Nanobody variants against a DUF1874 domain-containing protein

Target, a DUF1874 domain-containing protein: MRYILNSAVITSPGTYRYRLLSVEEAKDWLDRGGFYSTIGYEETADAFERVFGVRPEVRRELIKMNPGDEALVFRLTKRLGDVSKKGHIGMEEVLANLEIGLLERIE

Starting nanobody, numbered sequentially rather than by an antibody scheme: EVQLVESGGGLVQPGRSLTLSCAASGFTVSKALMGWYRQAPGKQRELVAAIIDKSIQYADSVKGRFTISRDNAKNSIYLQMNSLRPEDTALYYCAAEVDEFSTTYWGQGTQVTVSS

All structures and outcomes here are computed predictions, and none has been tested by experiment.

The first variant carries p.Ser55Asn in the binder's CDR2 and is predicted to be deleterious. The model cannot place either the starting design or this variant on the target with confidence, so there are no reliable contacts to explain the difference between hydroxyl and amide. The starting sequence remains the working design.

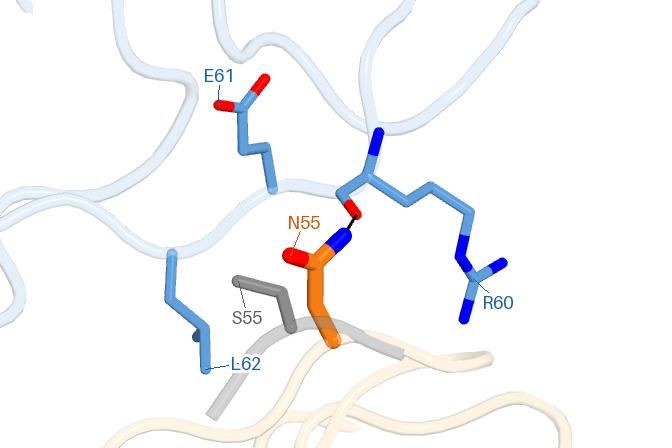
Binder substitution p.Ser55Asn, with the old side chain in gray, the new one in orange, and target Arg60, Glu61 and Leu62 in blue. In every panel, a dashed line is a polar contact in that particular model; the description keeps to bonds found in a majority of the models.

Also in CDR2, p.Asp53Gly is computed to be unfavorable. It removes a negative charge and gives the backbone more freedom, but the binding geometry is uncertain before and after, so neither effect can be tied to a contact. Asp53 stays.

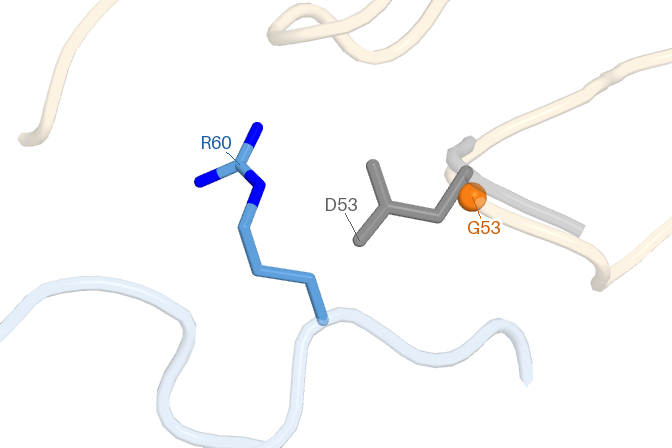
Binder p.Asp53Gly, shown with target Arg60.

In CDR3, p.Glu97Arg is predicted to be roughly neutral and is not carried forward. Reversing the charge leaves the nanobody without a well-defined position on the target. A tie between two such uncertain complexes says little about what this residue could contribute to a formed interface.

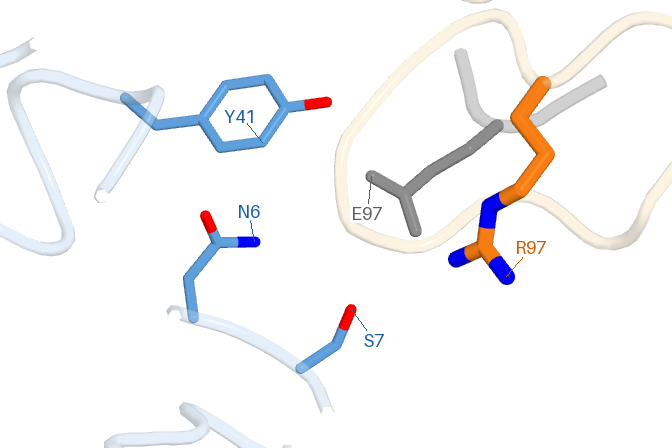
Binder p.Glu97Arg, shown with target Asn6, Ser7 and Tyr41.

With p.Ser55Met in CDR2, the nanobody is less likely to bind, by the model. A long hydrophobic side chain replaces a small polar one, and again there is no dependable structure from which to read a cause. The working design is unchanged.

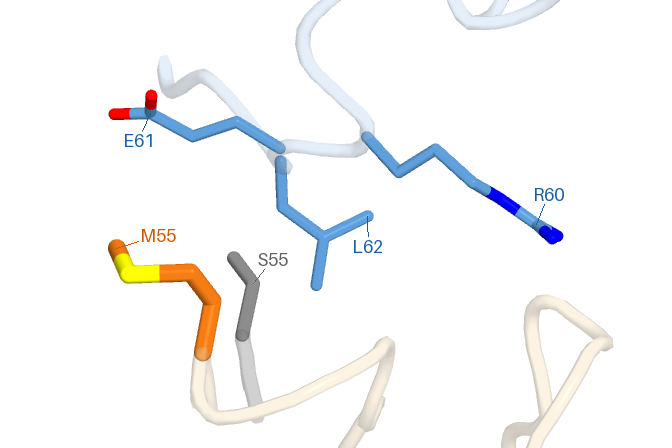
Binder p.Ser55Met, shown with target Arg60, Glu61 and Leu62.

The CDR3 substitution p.Phe101Lys is predicted to be beneficial and enters the working design. The model now settles on a binding mode, in which binder Lys101 lies against target Lys78 and Arg79. A lysine beside two basic residues may look odd, but its methylene groups can pack while the charged tip reaches toward water. A flexible, polar side chain plausibly suits this target loop better than an aromatic ring, although there is no trustworthy phenylalanine geometry to compare.

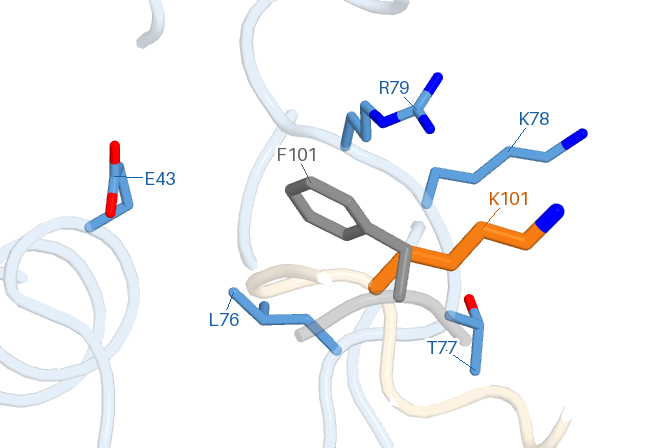
Binder p.Phe101Lys, shown with target Glu43 and Leu76 through Arg79.

At the same position, p.Lys101Gln lowers predicted affinity. Glutamine still touches target Lys78 but no longer Arg79, and its neighbors shift too. Binder Glu100 loses its packing against target Leu76 and its hydrogen bond to the Leu80 backbone. Binder Ser102 gains a hydrogen bond to target Asn6 but loses its backbone pairing with Leu76. Lysine seems to help seat this whole stretch of CDR3, and it is kept.

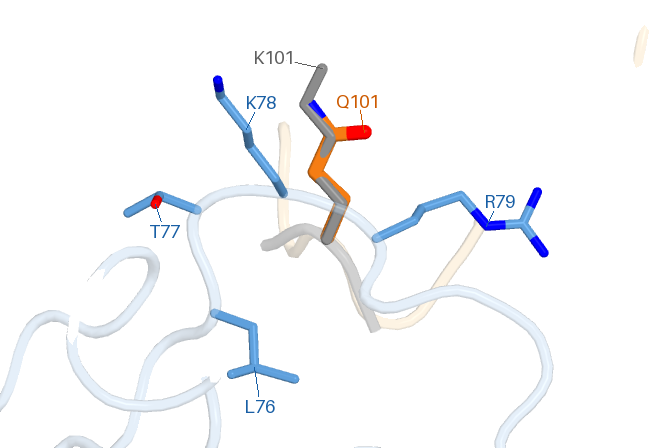
Binder p.Lys101Gln, shown with target Leu76, Thr77, Lys78 and Arg79.

One residue earlier in CDR3, p.Glu100Gln is predicted to destabilize the complex severely. Binder Glu100 rests against target Tyr41, Glu43, Leu76 and Arg79 and hydrogen bonds to the backbone of Leu80, which lies in a helix. Glutamine has nearly the same shape, yet the model can no longer place the variant reliably. This suggests that the carboxylate is worth more than any repulsion from nearby target Glu43. Glu100 stays.

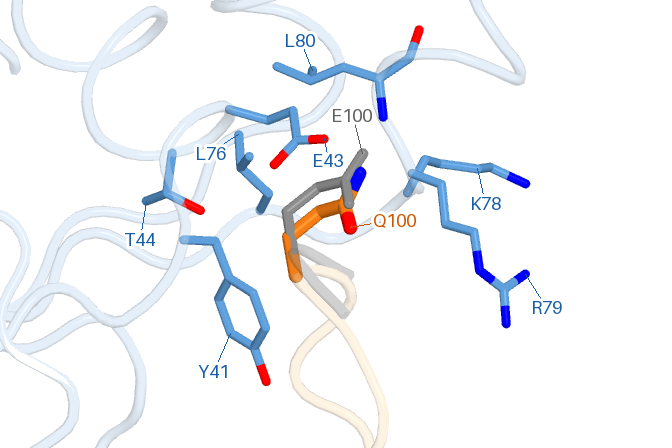
Binder p.Glu100Gln, with target residues including Tyr41, Glu43, Leu76, Arg79 and Leu80.

The CDR3 substitution p.Ser102Gly is computed to be favorable and is carried forward. Serine packs against target Arg75 and hydrogen bonds to the backbone of target Asn6. Glycine gives up both contacts while keeping the main-chain hydrogen bonds to target Arg75 and the Leu76 backbone. The contacts alone therefore do not explain the gain. Possibly the absence of a side chain lets the two backbones pair with less strain.

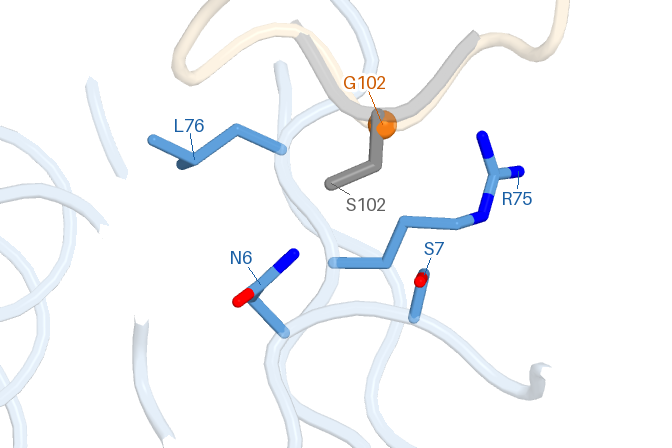
Binder p.Ser102Gly, shown with target Asn6, Ser7, Arg75 and Leu76.

With p.Gly102Ile, predicted affinity is far lower. The arrangement in which the binder's backbone bonds to target Arg75 and Leu76 gives way to an uncertain one. A bulky, beta-branched residue probably cannot fit where the chains approach so closely, which agrees with the order of glycine, then serine, then isoleucine. The working design keeps Gly102.

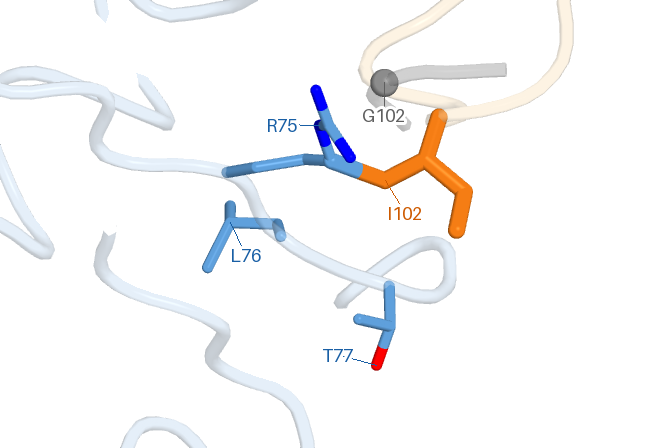
Binder p.Gly102Ile, shown with target Arg75, Leu76 and Thr77.

Back in CDR2, p.Ile52Trp is predicted to stabilize the complex and joins the working design. Isoleucine contacts target Arg60, Glu61 and Leu62. Tryptophan keeps those contacts and also reaches Gly40 and Tyr41 on another target loop. Elsewhere, binder Gln57 gains a hydrogen bond to the target Leu62 backbone, while target Arg60 loses a salt bridge with binder Asp53 and a hydrogen bond with the backbone of binder Lys31. The broad indole ring, spanning both loops, appears to outweigh those polar losses.

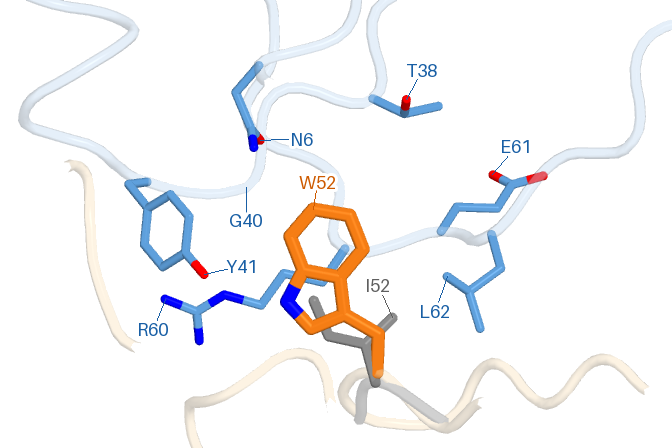
Binder p.Ile52Trp, with target residues including Gly40, Tyr41, Arg60, Glu61 and Leu62.

Tried again with Gly102 and Trp52 in place, p.Glu100Gln is computed to be strongly unfavorable. This time the variant has an interpretable structure. Glutamine still packs against target Tyr41, Leu76 and Arg79, and it hydrogen bonds to Glu43, but the bond to the Leu80 backbone is gone. Binder Gly102 loses its bonds to target Arg75 and Leu76, and the binder Glu97 backbone loses its bond to target Tyr41, although the binder Lys101 backbone picks one up with target Arg75. Relieving a like-charge pair seems to cost the alignment of CDR3, so Glu100 is retained.

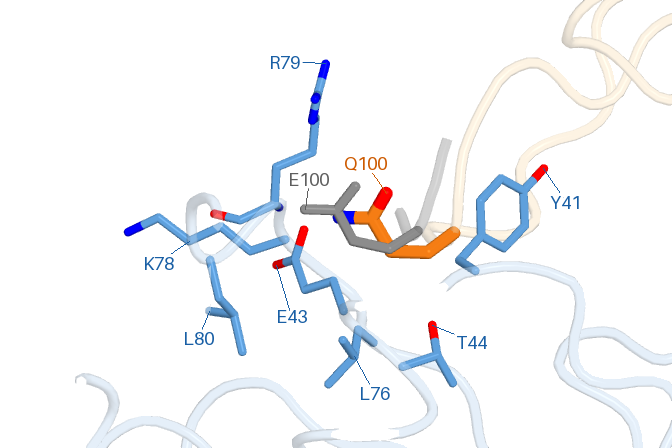
Binder p.Glu100Gln in the Trp52 and Gly102 background, with target Tyr41, Glu43, Leu76, Arg79 and Leu80.

Repeating p.Ser55Asn on the current working design makes it far more likely to bind, by the model, and the substitution is adopted. Serine touches target Glu61 and Leu62 and hydrogen bonds to the Leu62 backbone, whereas asparagine bonds to the backbone of target Arg60. The binder's framework also engages: Gln44 and Glu46 pack against target Pro13, and Gln44 hydrogen bonds to the target Gly14 backbone. In exchange, binder Trp52 leaves target Leu62, binder Asp53 leaves target Arg60, and the binder Glu97 backbone loses its bond to target Tyr41.

Changes this widespread suggest a small repositioning of the whole nanobody. The same substitution is computed to be unfavorable in the starting design, so its value probably depends on the interface that the intervening substitutions establish.

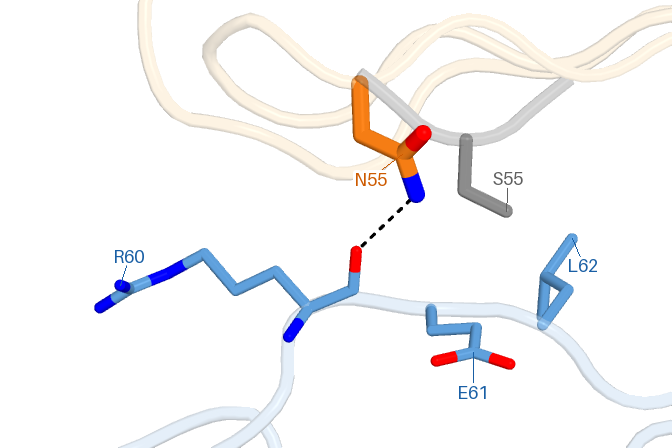
Binder p.Ser55Asn in the Trp52, Lys101 and Gly102 background, with target Arg60, Glu61 and Leu62.

Nearby in CDR2, p.Gln57Tyr is predicted to be deleterious. Glutamine lies against target Leu62 and hydrogen bonds to its backbone, and tyrosine makes the same kinds of contact with target Thr11 instead. Binder framework residue Leu47 then loses both its backbone pairing with Thr11 and its packing against Leu62. Binder Asp53 regains contact with target Arg60, but the ring apparently displaces more useful interactions than it brings. Gln57 stays.

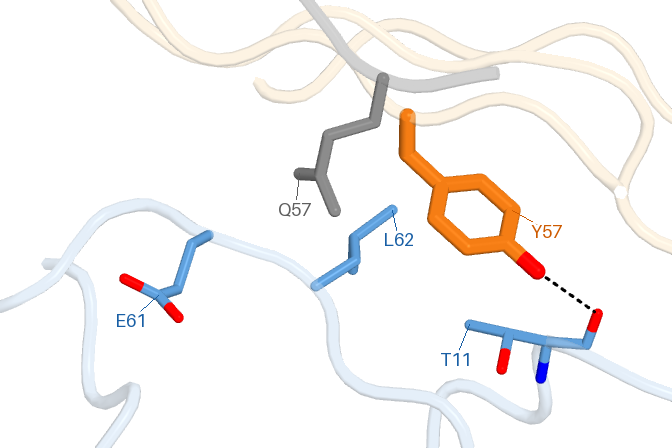
Binder p.Gln57Tyr, shown with target Thr11, Glu61 and Leu62.

In CDR3, p.Glu100Lys sharply lowers predicted affinity and is discarded. Lysine might seem a natural partner for target Glu43, but the variant has no convincing placement. Its amine cannot accept a hydrogen bond from the target Leu80 backbone as glutamate can, and it would bring positive charge close to target Arg79. Either could contribute to the result.

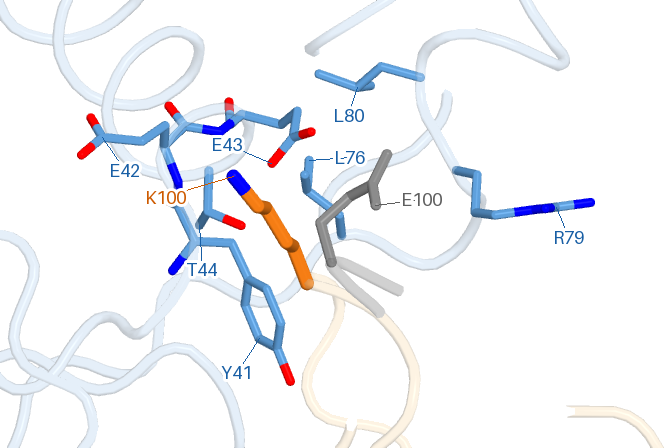
Binder p.Glu100Lys laid onto the working design's pose, with target residues including Tyr41, Glu43, Arg79 and Leu80.

The substitution p.Glu100Asp is predicted to be strongly deleterious. The charge is preserved, yet the binding mode again becomes uncertain. Aspartate is one methylene shorter and presumably cannot reach the target Leu80 backbone while maintaining the packing around Tyr41, Leu76 and Arg79. Together with glutamine and lysine, it suggests that this position needs both the charge and the length of glutamate, which is kept.

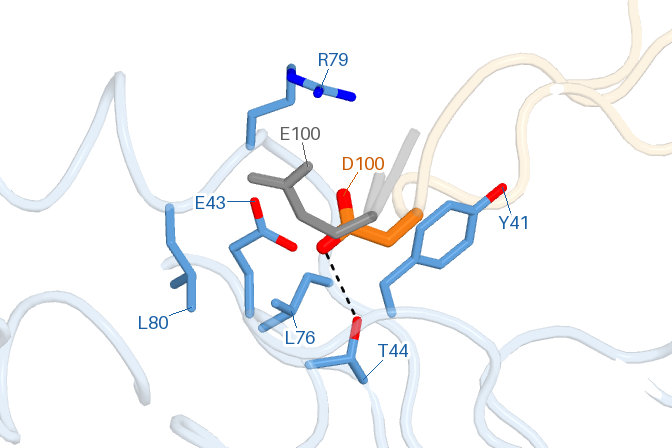
Binder p.Glu100Asp, with target residues including Tyr41, Glu43, Leu76, Arg79 and Leu80.

With p.Asp99Gln in CDR3, the nanobody is much less likely to bind, by the model. Binder Asp99 packs against target Arg79 and forms a salt bridge with it, while its backbone hydrogen bonds to target Tyr41. The longer, neutral glutamine yields no reliable complex. Loss of the salt bridge is a likely cause, though charge and length change together here. Asp99 remains.

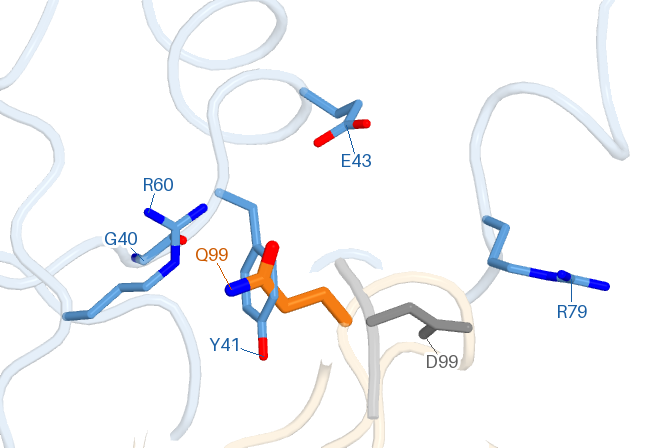
Binder p.Asp99Gln laid onto the working design's pose, with target Gly40, Tyr41, Glu43, Arg60 and Arg79.

In CDR2, p.Trp52Arg is predicted to destabilize the complex greatly. Tryptophan covers target Gly40, Tyr41, Arg60 and Glu61, and with arginine the model finds no clear way to dock the nanobody. Arginine offers less nonpolar surface than the indole and may be repelled by target Arg60, despite the neighboring Glu61. The working design retains Trp52.

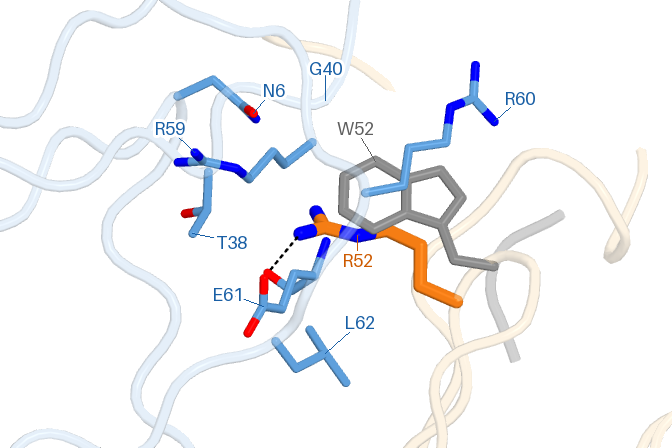
Binder p.Trp52Arg, with target residues including Gly40, Arg59, Arg60, Glu61 and Leu62.

The CDR1 substitution p.Leu33Tyr is computed to be highly unfavorable. Binder Leu33 makes a hydrophobic contact with target Leu62, which also touches binder Leu47 and Gln57. The tyrosine variant cannot be positioned with confidence, perhaps because its larger, rigid ring crowds this cluster. Leu33 is kept.

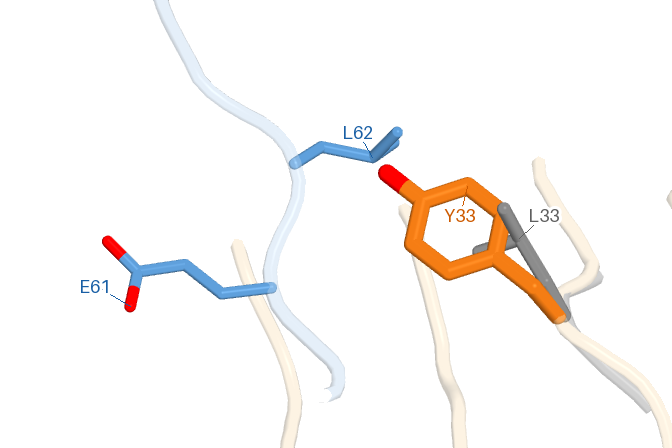
Binder p.Leu33Tyr laid onto the working design's pose, with target Glu61 and Leu62.

The best design in the series combines p.Ile52Trp, p.Ser55Asn, p.Phe101Lys and p.Ser102Gly. Its interface is modelled with confidence, and its predicted affinity is far higher than that of the start.

Final sequence: EVQLVESGGGLVQPGRSLTLSCAASGFTVSKALMGWYRQAPGKQRELVAAIWDKNIQYADSVKGRFTISRDNAKNSIYLQMNSLRPEDTALYYCAAEVDEKGTTYWGQGTQVTVSS

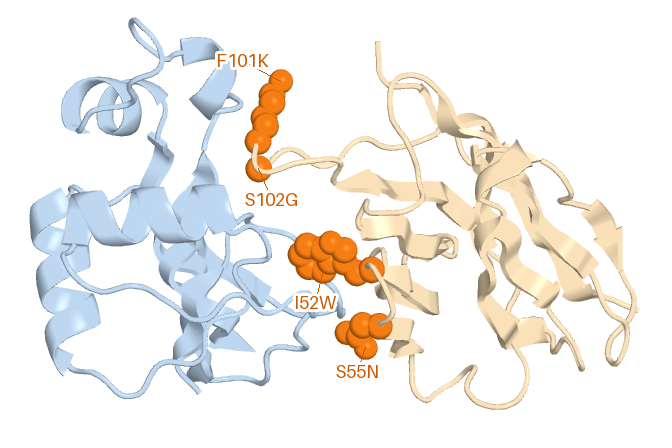
The whole final complex, with the target in pale blue, the binder in pale orange, and side chains that differ from the start as orange spheres.

Against this target, the predictions favor a CDR3 that runs closely along target Arg75 to Leu80 and presents acidic side chains of suitable length. Binder Asp99 pairs with target Arg79, and binder Glu100 reaches the target Leu80 backbone despite the nearby Glu43. Lysine is preferred over phenylalanine or glutamine at binder position 101, where it ends up against target Thr77 and Lys78. Glycine is preferred at 102, where the main chain makes the contacts. Binder Glu97 hydrogen bonds to target Asn6, Ser7 and Tyr41, though no variant tests it in the formed interface.

Around target Arg60 to Leu62, the predictions favor a broad aromatic side chain at binder position 52, leucine at 33, and amides at 55 and 57 that bond to the target's backbone. Asn55 is favored only in the background carrying the other retained substitutions. The binder's framework extends the interface, with Leu47 against target Thr11, Gln44 and Glu46 against target Pro13, and Gln44 bonded to target Gly14.

By the same predictions, the changes to avoid in the binder are neutralizing Asp99 or Glu100, shortening Glu100 or reversing its charge, adding bulk at 102, placing arginine at 52, and putting tyrosine at 33 or 57.